Mutating a minibinder against a bS18 acetyltransferase

The target is [ribosomal protein bS18]-alanine N-acetyltransferase from Lachnospiraceae.

Target sequence: MQQIKTMEPAQVGEVCRIGRQNFTHPWSEQDYMEHLKDDERIYLVAECEGDVAGSCVFFCSFETADLCNVTVDERCRRRGLAEALLREAFERCLDKGVEQVLLEVRESNVAAISLYEKLGFAVISRRRGYYRDPQEDALIMQKHL

Starting binder sequence: MVSKTFNLLILESEDDEGEPEKVTFTVNGKVRVTAKPAPRPQGDPKNYRRYRVKLEAEDEEEITDDVVELAFETFEEILERLSQ

Predicted complex (target, then binder):
């Protein structure tokens, strides 16, 4: 059974392990722990049968939220967990009065872009040379809530 | 009042100091700008700082592309002076 819940301190270790699968430079446990209780942030995990299977982080400021990351354990992909995480995060954003969500994504990340488009994001801008290692442009995408 | 919000990326240097919590200023006497730190992206080296930047004005016509660019340039200058 899949569940989307607020991230708990005890889960941060597993969240970081999954992050290492997905990112060259993942956030550390300290990065997560310093801000876990901040009202401006939404930290969610996806659980499958009690185990952490994915997570996402949103940052809310003014009427806008940033989708900072969404990750799914490679063993748990193709189950709609990323979509489920994001849809719950959007509801949490609505509860906080957020009116739009922004994100940055590598222009080569076709899978992520396709997911974001499915969820109602559209490209609104491009930032040249935004990413390094390798250098790559970012697409800026926006969803109205 | 109308507003527009942007994310601005600032290239981080070896000598960068801590981030300000909030910076507020005015451009062209009419456009109020508020900038706050946003979380750093995962997946790439920490070579950028990210800021949420909000521009507010009485009329939409005051927030042109040139004004947005001026706001970004002004904020970058403020950050440079803070990193003495």
């Amino acid at each position: 059974m899949q569940q989307i819940k607020t991230m708990e301190p005890a889960q941060v270790g597993e969240v970081c392990r999954i992050g290492r699968q997905n990112f060259t430079h993942p956030w550390s446990e300290q990065d997560y722990m310093e801000h876990l209780k901040d009202d401006e942030r939404i930290y969610l995990v996806a659980e499958c049968e009690g185990d952490v299977a994915g997570s996402c982080v949103f940052f809310c400021s003014f009427e806008t939220a940033d989708l900072c990351n969404v990750t799914v354990d490679e063993r748990c992909r193709r189950r709609g967990l990323a979509e489920a995480l994001l849809r719950e995060a959007f509801e949490r954003c609505l509860d906080k009065g957020v009116e739009q969500v922004l994100l940055e994504v590598r222009e080569s990340n076709v899978a992520a872009i396709s997911l974001y488009e499915k969820l109602g994001f559209a490209v609104i801008s491009r930032r040249r040379g935004y990413y390094r290692d390798p250098q790559e442009d970012a697409l800026i995408m926006q969803k109205h809530l | 009042m109308v507003s527009k919000t942007f994310n601005l990326l600032i290239l981080e240097s070896e000598d960068d100091e801590g981030e300000p919590e909030k910076v507020t200023f005015t451009v062209n006497g009419k456009v109020r700008v508020t900038a706050k730190p946003a979380p750093r992206p995962q997946g790439d080296p920490k070579n950028y700082r990210r800021y949420r930047v909000k521009l507010e004005a009485e009329d939409e016509e005051e927030i042109t592309d040139d004004v947005v660019e001026l706001a970004f340039e002004t904020f970058e200058e403020i950050l440079e002076r803070l990193s003495q």

All structures and outcomes here are computed predictions rather than measurements, and real binding may differ.

The first trial mutates the binder with Q42→A/Y48→R/K54→E. One would expect this variant to bind more weakly than the starting design. The mutations shorten a loop side chain and, on strand 4, replace an aromatic ring and reverse a charge. Neither design has a reliable placement on the target, so contacts cannot explain the loss. The starting design stays.

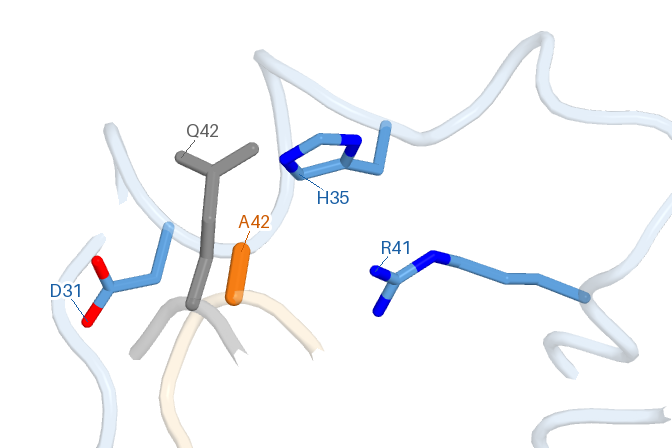
Q42→A near target D31, H35 and R41, with the old binder laid onto the new pose, the old side chain gray, the new one orange and target residues blue. Here and below, any dashes link polar atoms that lie close in one sampled model; a bond that most other predictions lack is treated as absent in the text.

With the starting design as the baseline, D44→N/P45→D/Y48→I leaves predicted affinity about level. This variant does adopt a credible pose. In the binder's loop, N44 hydrogen-bonds to the backbone of target Y130 and rests against target Y130 and Y131. Binder D45, however, lies near the like charge of target D133, and binder I48 makes no lasting contact. Gains and penalties may cancel, and the mutations are dropped.

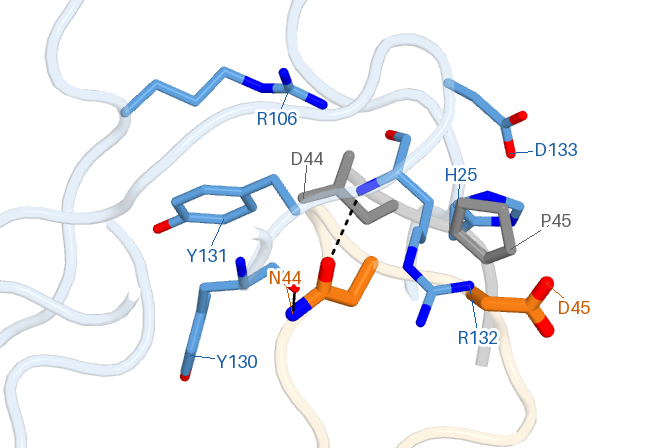
D44→N/P45→D beside target Y130, Y131, R132 and D133.

The Q42→E/Y48→I variant is also built from the starting design, and is modelled as neither clearly stronger nor weaker. Binder E42 nestles among target F23, P26, W27 and N69, with hydrogen bonds to N69 and the backbones of target W27 and C68. Binder I48 leans on target Y130. Plausible contacts alone do not guarantee a gain, and the pair is not kept.

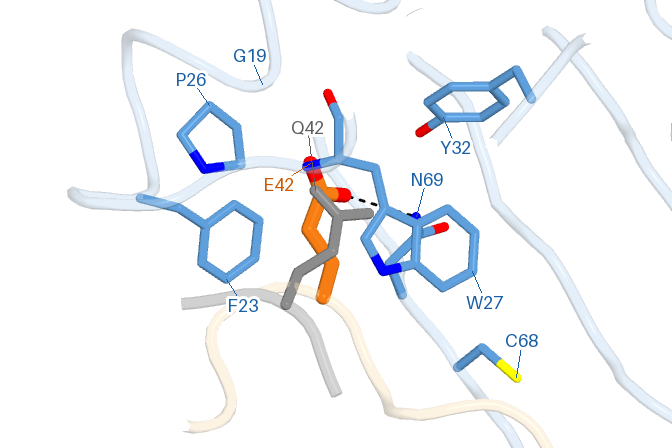
Q42→E among target F23, P26, W27, C68 and N69.

If L9→I/A38→V is engineered into the starting binder, the target is predicted to find it an essentially unchanged partner. Both positions, on strand 1 and in the loop respectively, remain hydrophobic. The binding geometry is uncertain before and after, leaving no contacts to interpret. Neither mutation is retained.

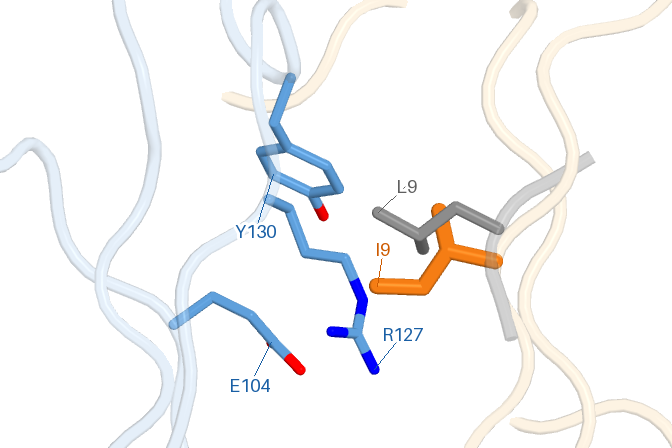
L9→I near target E104, R127 and Y130.

One would expect L8→I to bind about as tightly as the starting design. This strand 1 mutation only moves a branch in the side chain, and the binder's position on the target remains unresolved. The binder keeps L8.

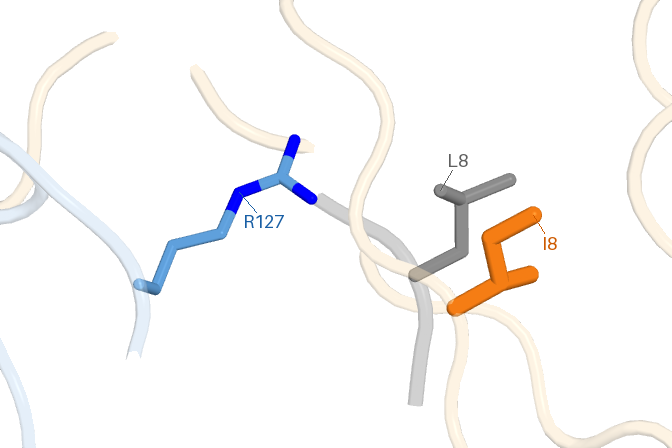
L8→I near target R127.

Against the same baseline, A38→I raises predicted affinity. The previously unsettled binder now takes a well-defined pose, with its loop residue I38 against target F59. Isoleucine offers an aromatic ring more hydrophobic surface than alanine does, and its branching may also restrain the loop. This becomes the best design so far.

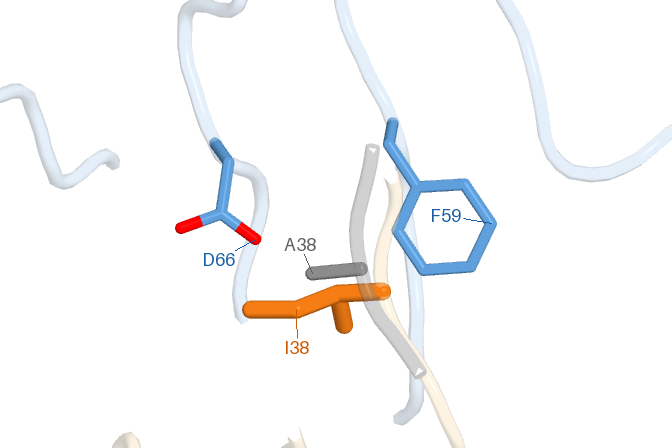
A38→I beside target F59 and D66.

The P39→Y/P41→H/D44→S variant, built from that design, is predicted to be the weaker binder. Beforehand, binder P39 lies against target R41 and F59, and binder P41 against target C68, while binder D44 hydrogen-bonds to the backbones of target T24, H25 and R132. Afterward, no dependable pose remains. Losing the rigid prolines may loosen the loop, though the loss of aspartate could also matter. All three mutations are discarded.

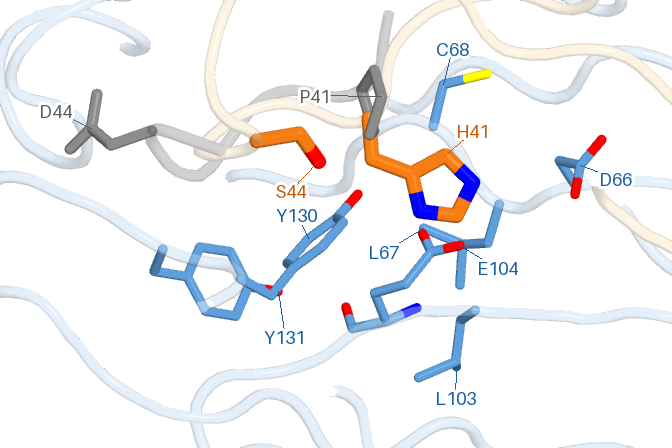
P41→H/D44→S near target D66, C68, E104 and Y130, with the variant laid onto the earlier design's pose.

If N7→T/Q42→E/R81→L is introduced into the best design so far, the target is expected to find it a tighter partner. Binder E42 keeps glutamine's contacts and adds a hydrogen bond to target N69, whose amide can donate to a carboxylate. On strand 1, binder N7 had a hydrogen bond to target D66, whereas T7 only grazes target L102. Position 81, on the binder's helix, has no persistent contact either way. Elsewhere, the backbone of binder G43 gains a hydrogen bond to target R106, while binder R52 loses those to the backbones of target S61 and T64. The glutamate is a plausible contributor, but it is not isolated here and brought no gain alongside Y48→I. All three mutations are carried forward.

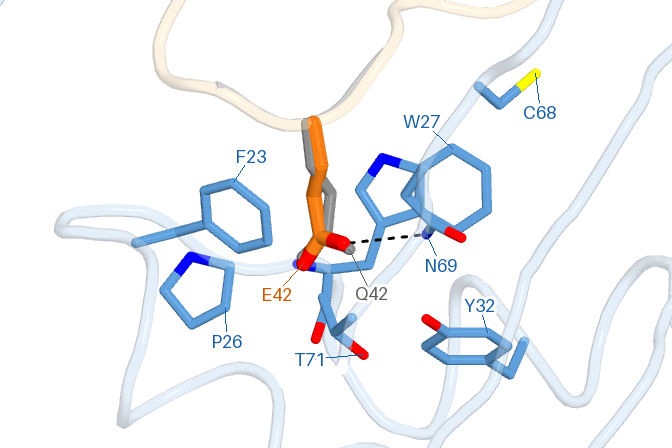
Q42→E surrounded by target F23, P26, W27, Y32, C68 and N69.

One would expect P39→I, compared with this updated design, to bind more weakly. The isoleucine keeps proline's contacts with target R41 and F59 and also reaches target W27 and C68. Farther along the loop, however, binder G43 lets go of target R106, and binder D44 of target T24. Proline's hold on the loop shape may be worth more than the added packing, and it stays.

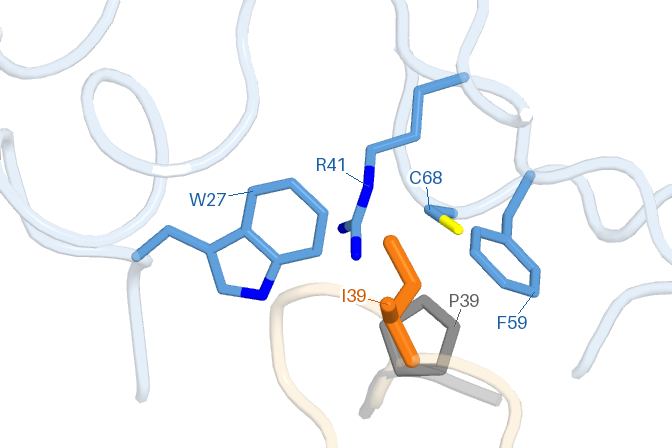
P39→I beside target W27, R41, F59 and C68.

With the best design so far as the baseline, L9→W/P39→I lowers predicted affinity. On strand 1, binder W9 retains leucine's contacts with target R127 and Y130 and adds target I140. Binder I39 again spreads its packing, but the loop's hydrogen bonds shift: binder E42 trades target C68 for Y32, and binder G43 trades target R106 for H25. Tryptophan does not rescue the proline replacement, and both mutations are dropped.

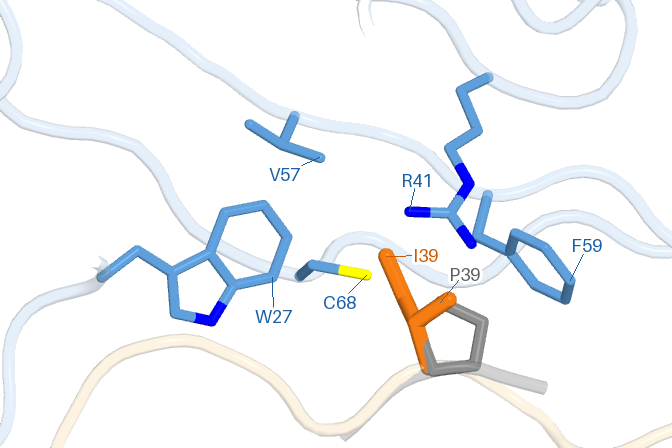
P39→I among target W27, R41, V57, F59 and C68.

The G18→K variant, built from the best design so far, is computed to bind about equally well. Neither glycine nor lysine in this separate binder loop engages the target consistently, which probably explains why the added charge matters little. Glycine is retained.

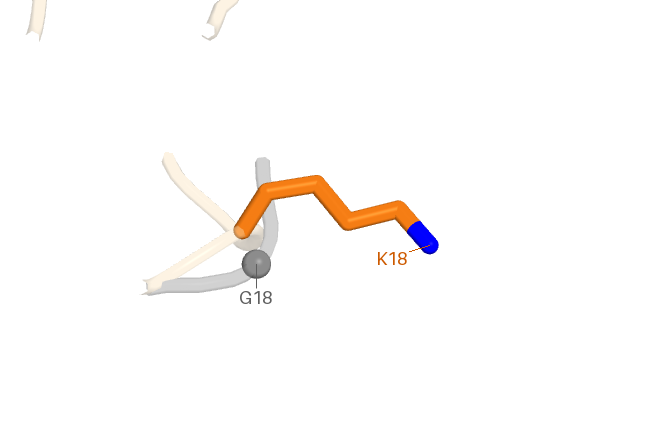
G18→K, with no target residue close enough to be drawn.

If L9→D/P45→E is engineered into the best design so far, the target is predicted to find it a much looser partner. Binder D9 forms a salt bridge with target R127 but gives up leucine's contact with target Y130. Binder P45 also rested on that tyrosine, whereas E45 engages target H25 and R132 and approaches the negative charge of target D133. Lost packing and repulsion may together outweigh the salt bridge. The pair is set aside.

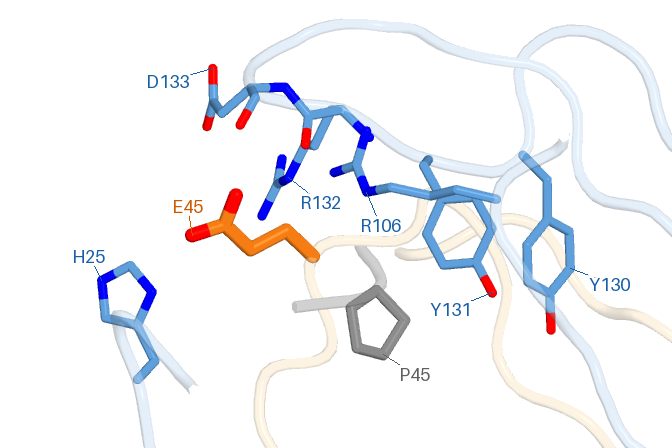
P45→E near target H25, Y130, R132 and D133.

One would expect K36→H/E42→R to bind far more weakly than the best design so far. On strand 3, binder H36 still touches target S61 and F62 but lacks lysine's salt bridge to target E40. Binder R42 pairs with target D31, abandoning target F23, C68 and N69 and the hydrogen bond to target W27. Arginine is longer than glutamate and donates hydrogen bonds instead of accepting them, so it probably suits this pocket poorly, though either mutation could be costly. Neither is kept.

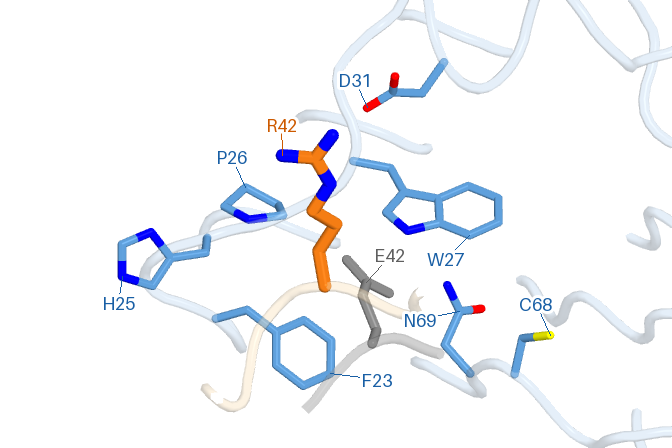
E42→R near target F23, P26, W27, D31 and N69.

Relative to the best design so far, T5→R/K46→M sharply lowers modelled affinity. On strand 1, binder T5's hydrogen bonds to target T64 and Q100 give way to a salt bridge with target E63. In the loop, binder K46 bonded to the backbones of target G129 and Y130, while M46 has no stable contact. The new charge pair apparently cannot repay these losses, and the variant is dropped.

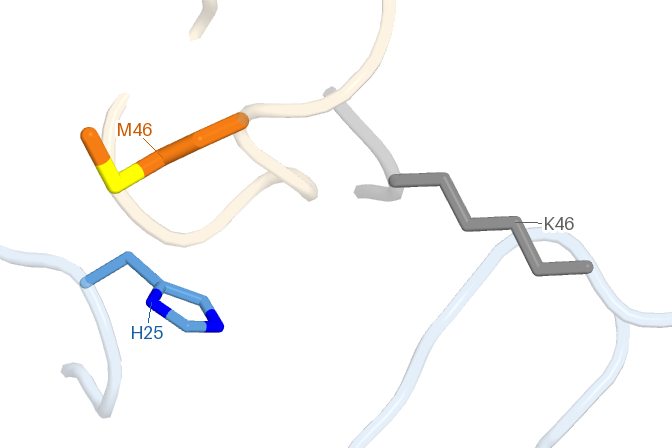
K46→M with target H25, the old binder laid onto the new pose.

The P41→F/E42→V/G43→Q variant, built from the best design so far, is predicted to be much the weaker binder. Binder F41 extends beyond target C68 to D66 and E104, but binder V42 makes none of glutamate's hydrogen bonds. Binder Q43 touches target F23 and loses glycine's backbone bond to target R106, while binder D44 ends up near the like charge of target E104. Bulk seems a poor substitute for the loop's polar fit, although the mutations cannot be judged separately. None is retained.

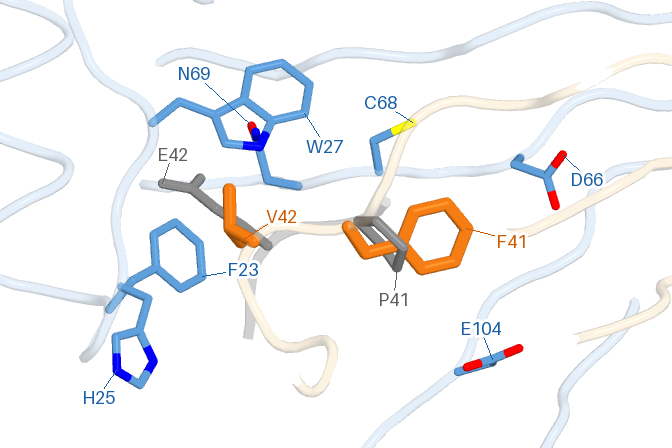
P41→F/E42→V among target F23, W27, D66, C68, N69 and E104.

If T7→N/I38→A/E42→Q is put into the best design so far, the target is expected to find it a far looser partner. Binder N7 regains its hydrogen bond to target D66, and binder A38 still meets target F59, with a smaller side chain. Binder Q42 bonds to target Y32 in place of W27 and N69. These reversions leave only R81→L, suggesting that the earlier gains depend on some combination of binder T7, I38 and E42. Those residues stay.

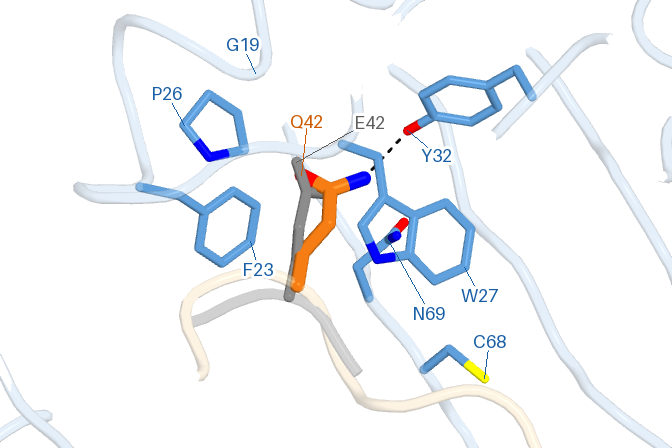
E42→Q among target F23, W27, Y32, C68 and N69.

One would expect P45→D/K46→S to bind more tightly than the best design so far. Where proline lay on target Y130, binder D45 forms a salt bridge with target R106 and hydrogen-bonds to the backbones of target R132 and D133. Binder S46 replaces lysine's backbone bonds with packing and a hydrogen bond to target Y130, which binder D44 now engages too. Binder I38 shifts from target F59 to D66. Earlier acidic residues at binder position 45 sat near the charge of target D133 without this salt bridge, so the benefit probably depends on the surrounding sequence. Both mutations are carried forward.

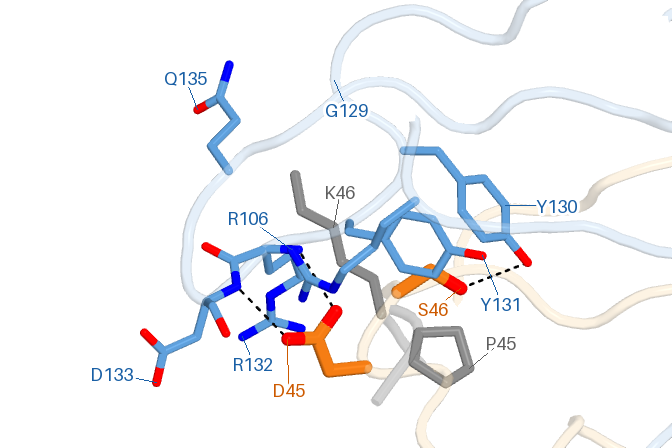
P45→D/K46→S beside target R106, G129, Y130, R132 and D133.

With that design as the baseline, R40→N/E42→M greatly lowers predicted affinity. Binder N40 preserves the backbone hydrogen bond to target W27. Binder M42 fills glutamate's pocket and also touches target Y32, but forfeits the hydrogen bonds there, and binder D44 separates from target Y130. Filling the pocket appears insufficient, though removing the arginine may contribute. The mutations are rejected.

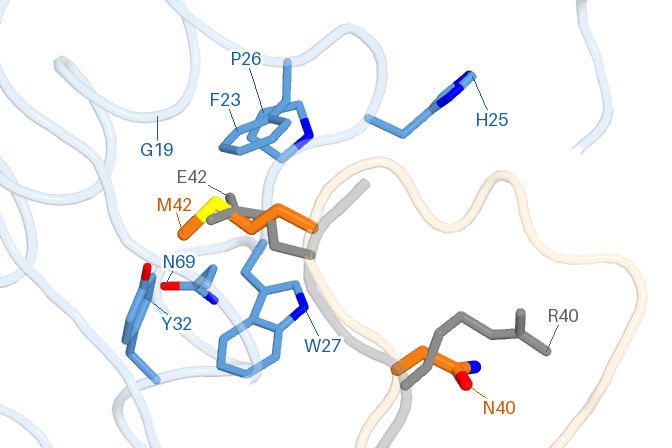
R40→N/E42→M near target F23, P26, W27, Y32 and N69.

The best design overall carries N7→T/A38→I/Q42→E/P45→D/K46→S/R81→L and is predicted to bind far more tightly than the starting design, through a confidently modelled interface.

Final binder sequence: MVSKTFTLLILESEDDEGEPEKVTFTVNGKVRVTAKPIPRPEGDDSNYRRYRVKLEAEDEEEITDDVVELAFETFEEILELLSQ

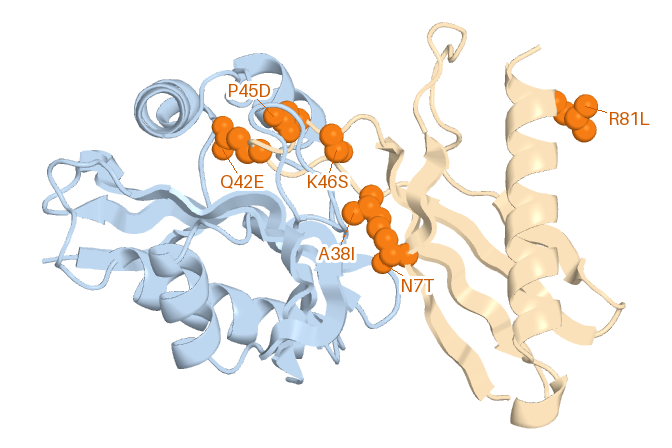
The whole final complex, with the target pale blue, the binder pale orange and side chains that differ from the start as orange spheres.

For this target, the predictions favor a binder whose loop at positions 38 to 47 combines a defined shape with well-placed polar groups. They favor isoleucine over alanine at 38, and proline at 39 against target R41, F59 and C68, both supported by single mutations. Evidence from combined mutations favors glutamate at 42, hydrogen-bonded in the pocket of target F23, P26, W27 and N69 and flanked by binder P41 and G43. It also favors aspartate at 45 together with serine at 46, which, with binder D44, engage target R106, Y130 and R132.

The binder's strands support this loop in the model. Hydrophobic L9 covers target R127 and Y130, and T5 supplies a hydrogen bond. Positive side chains meet the target's acids: binder K36 pairs with target E40, binder R50 with target D66 and E104, and binder R52 with target D66, although neither arginine is tested by mutation.

The predictions disfavor variants that replace the prolines at binder positions 39 and 41, put a hydrophobic or positive residue at 42, or give up contact with target Y130. An added salt bridge or a larger side chain is not expected to help when it comes at the expense of the loop's hydrogen bonds without adequately replacing them.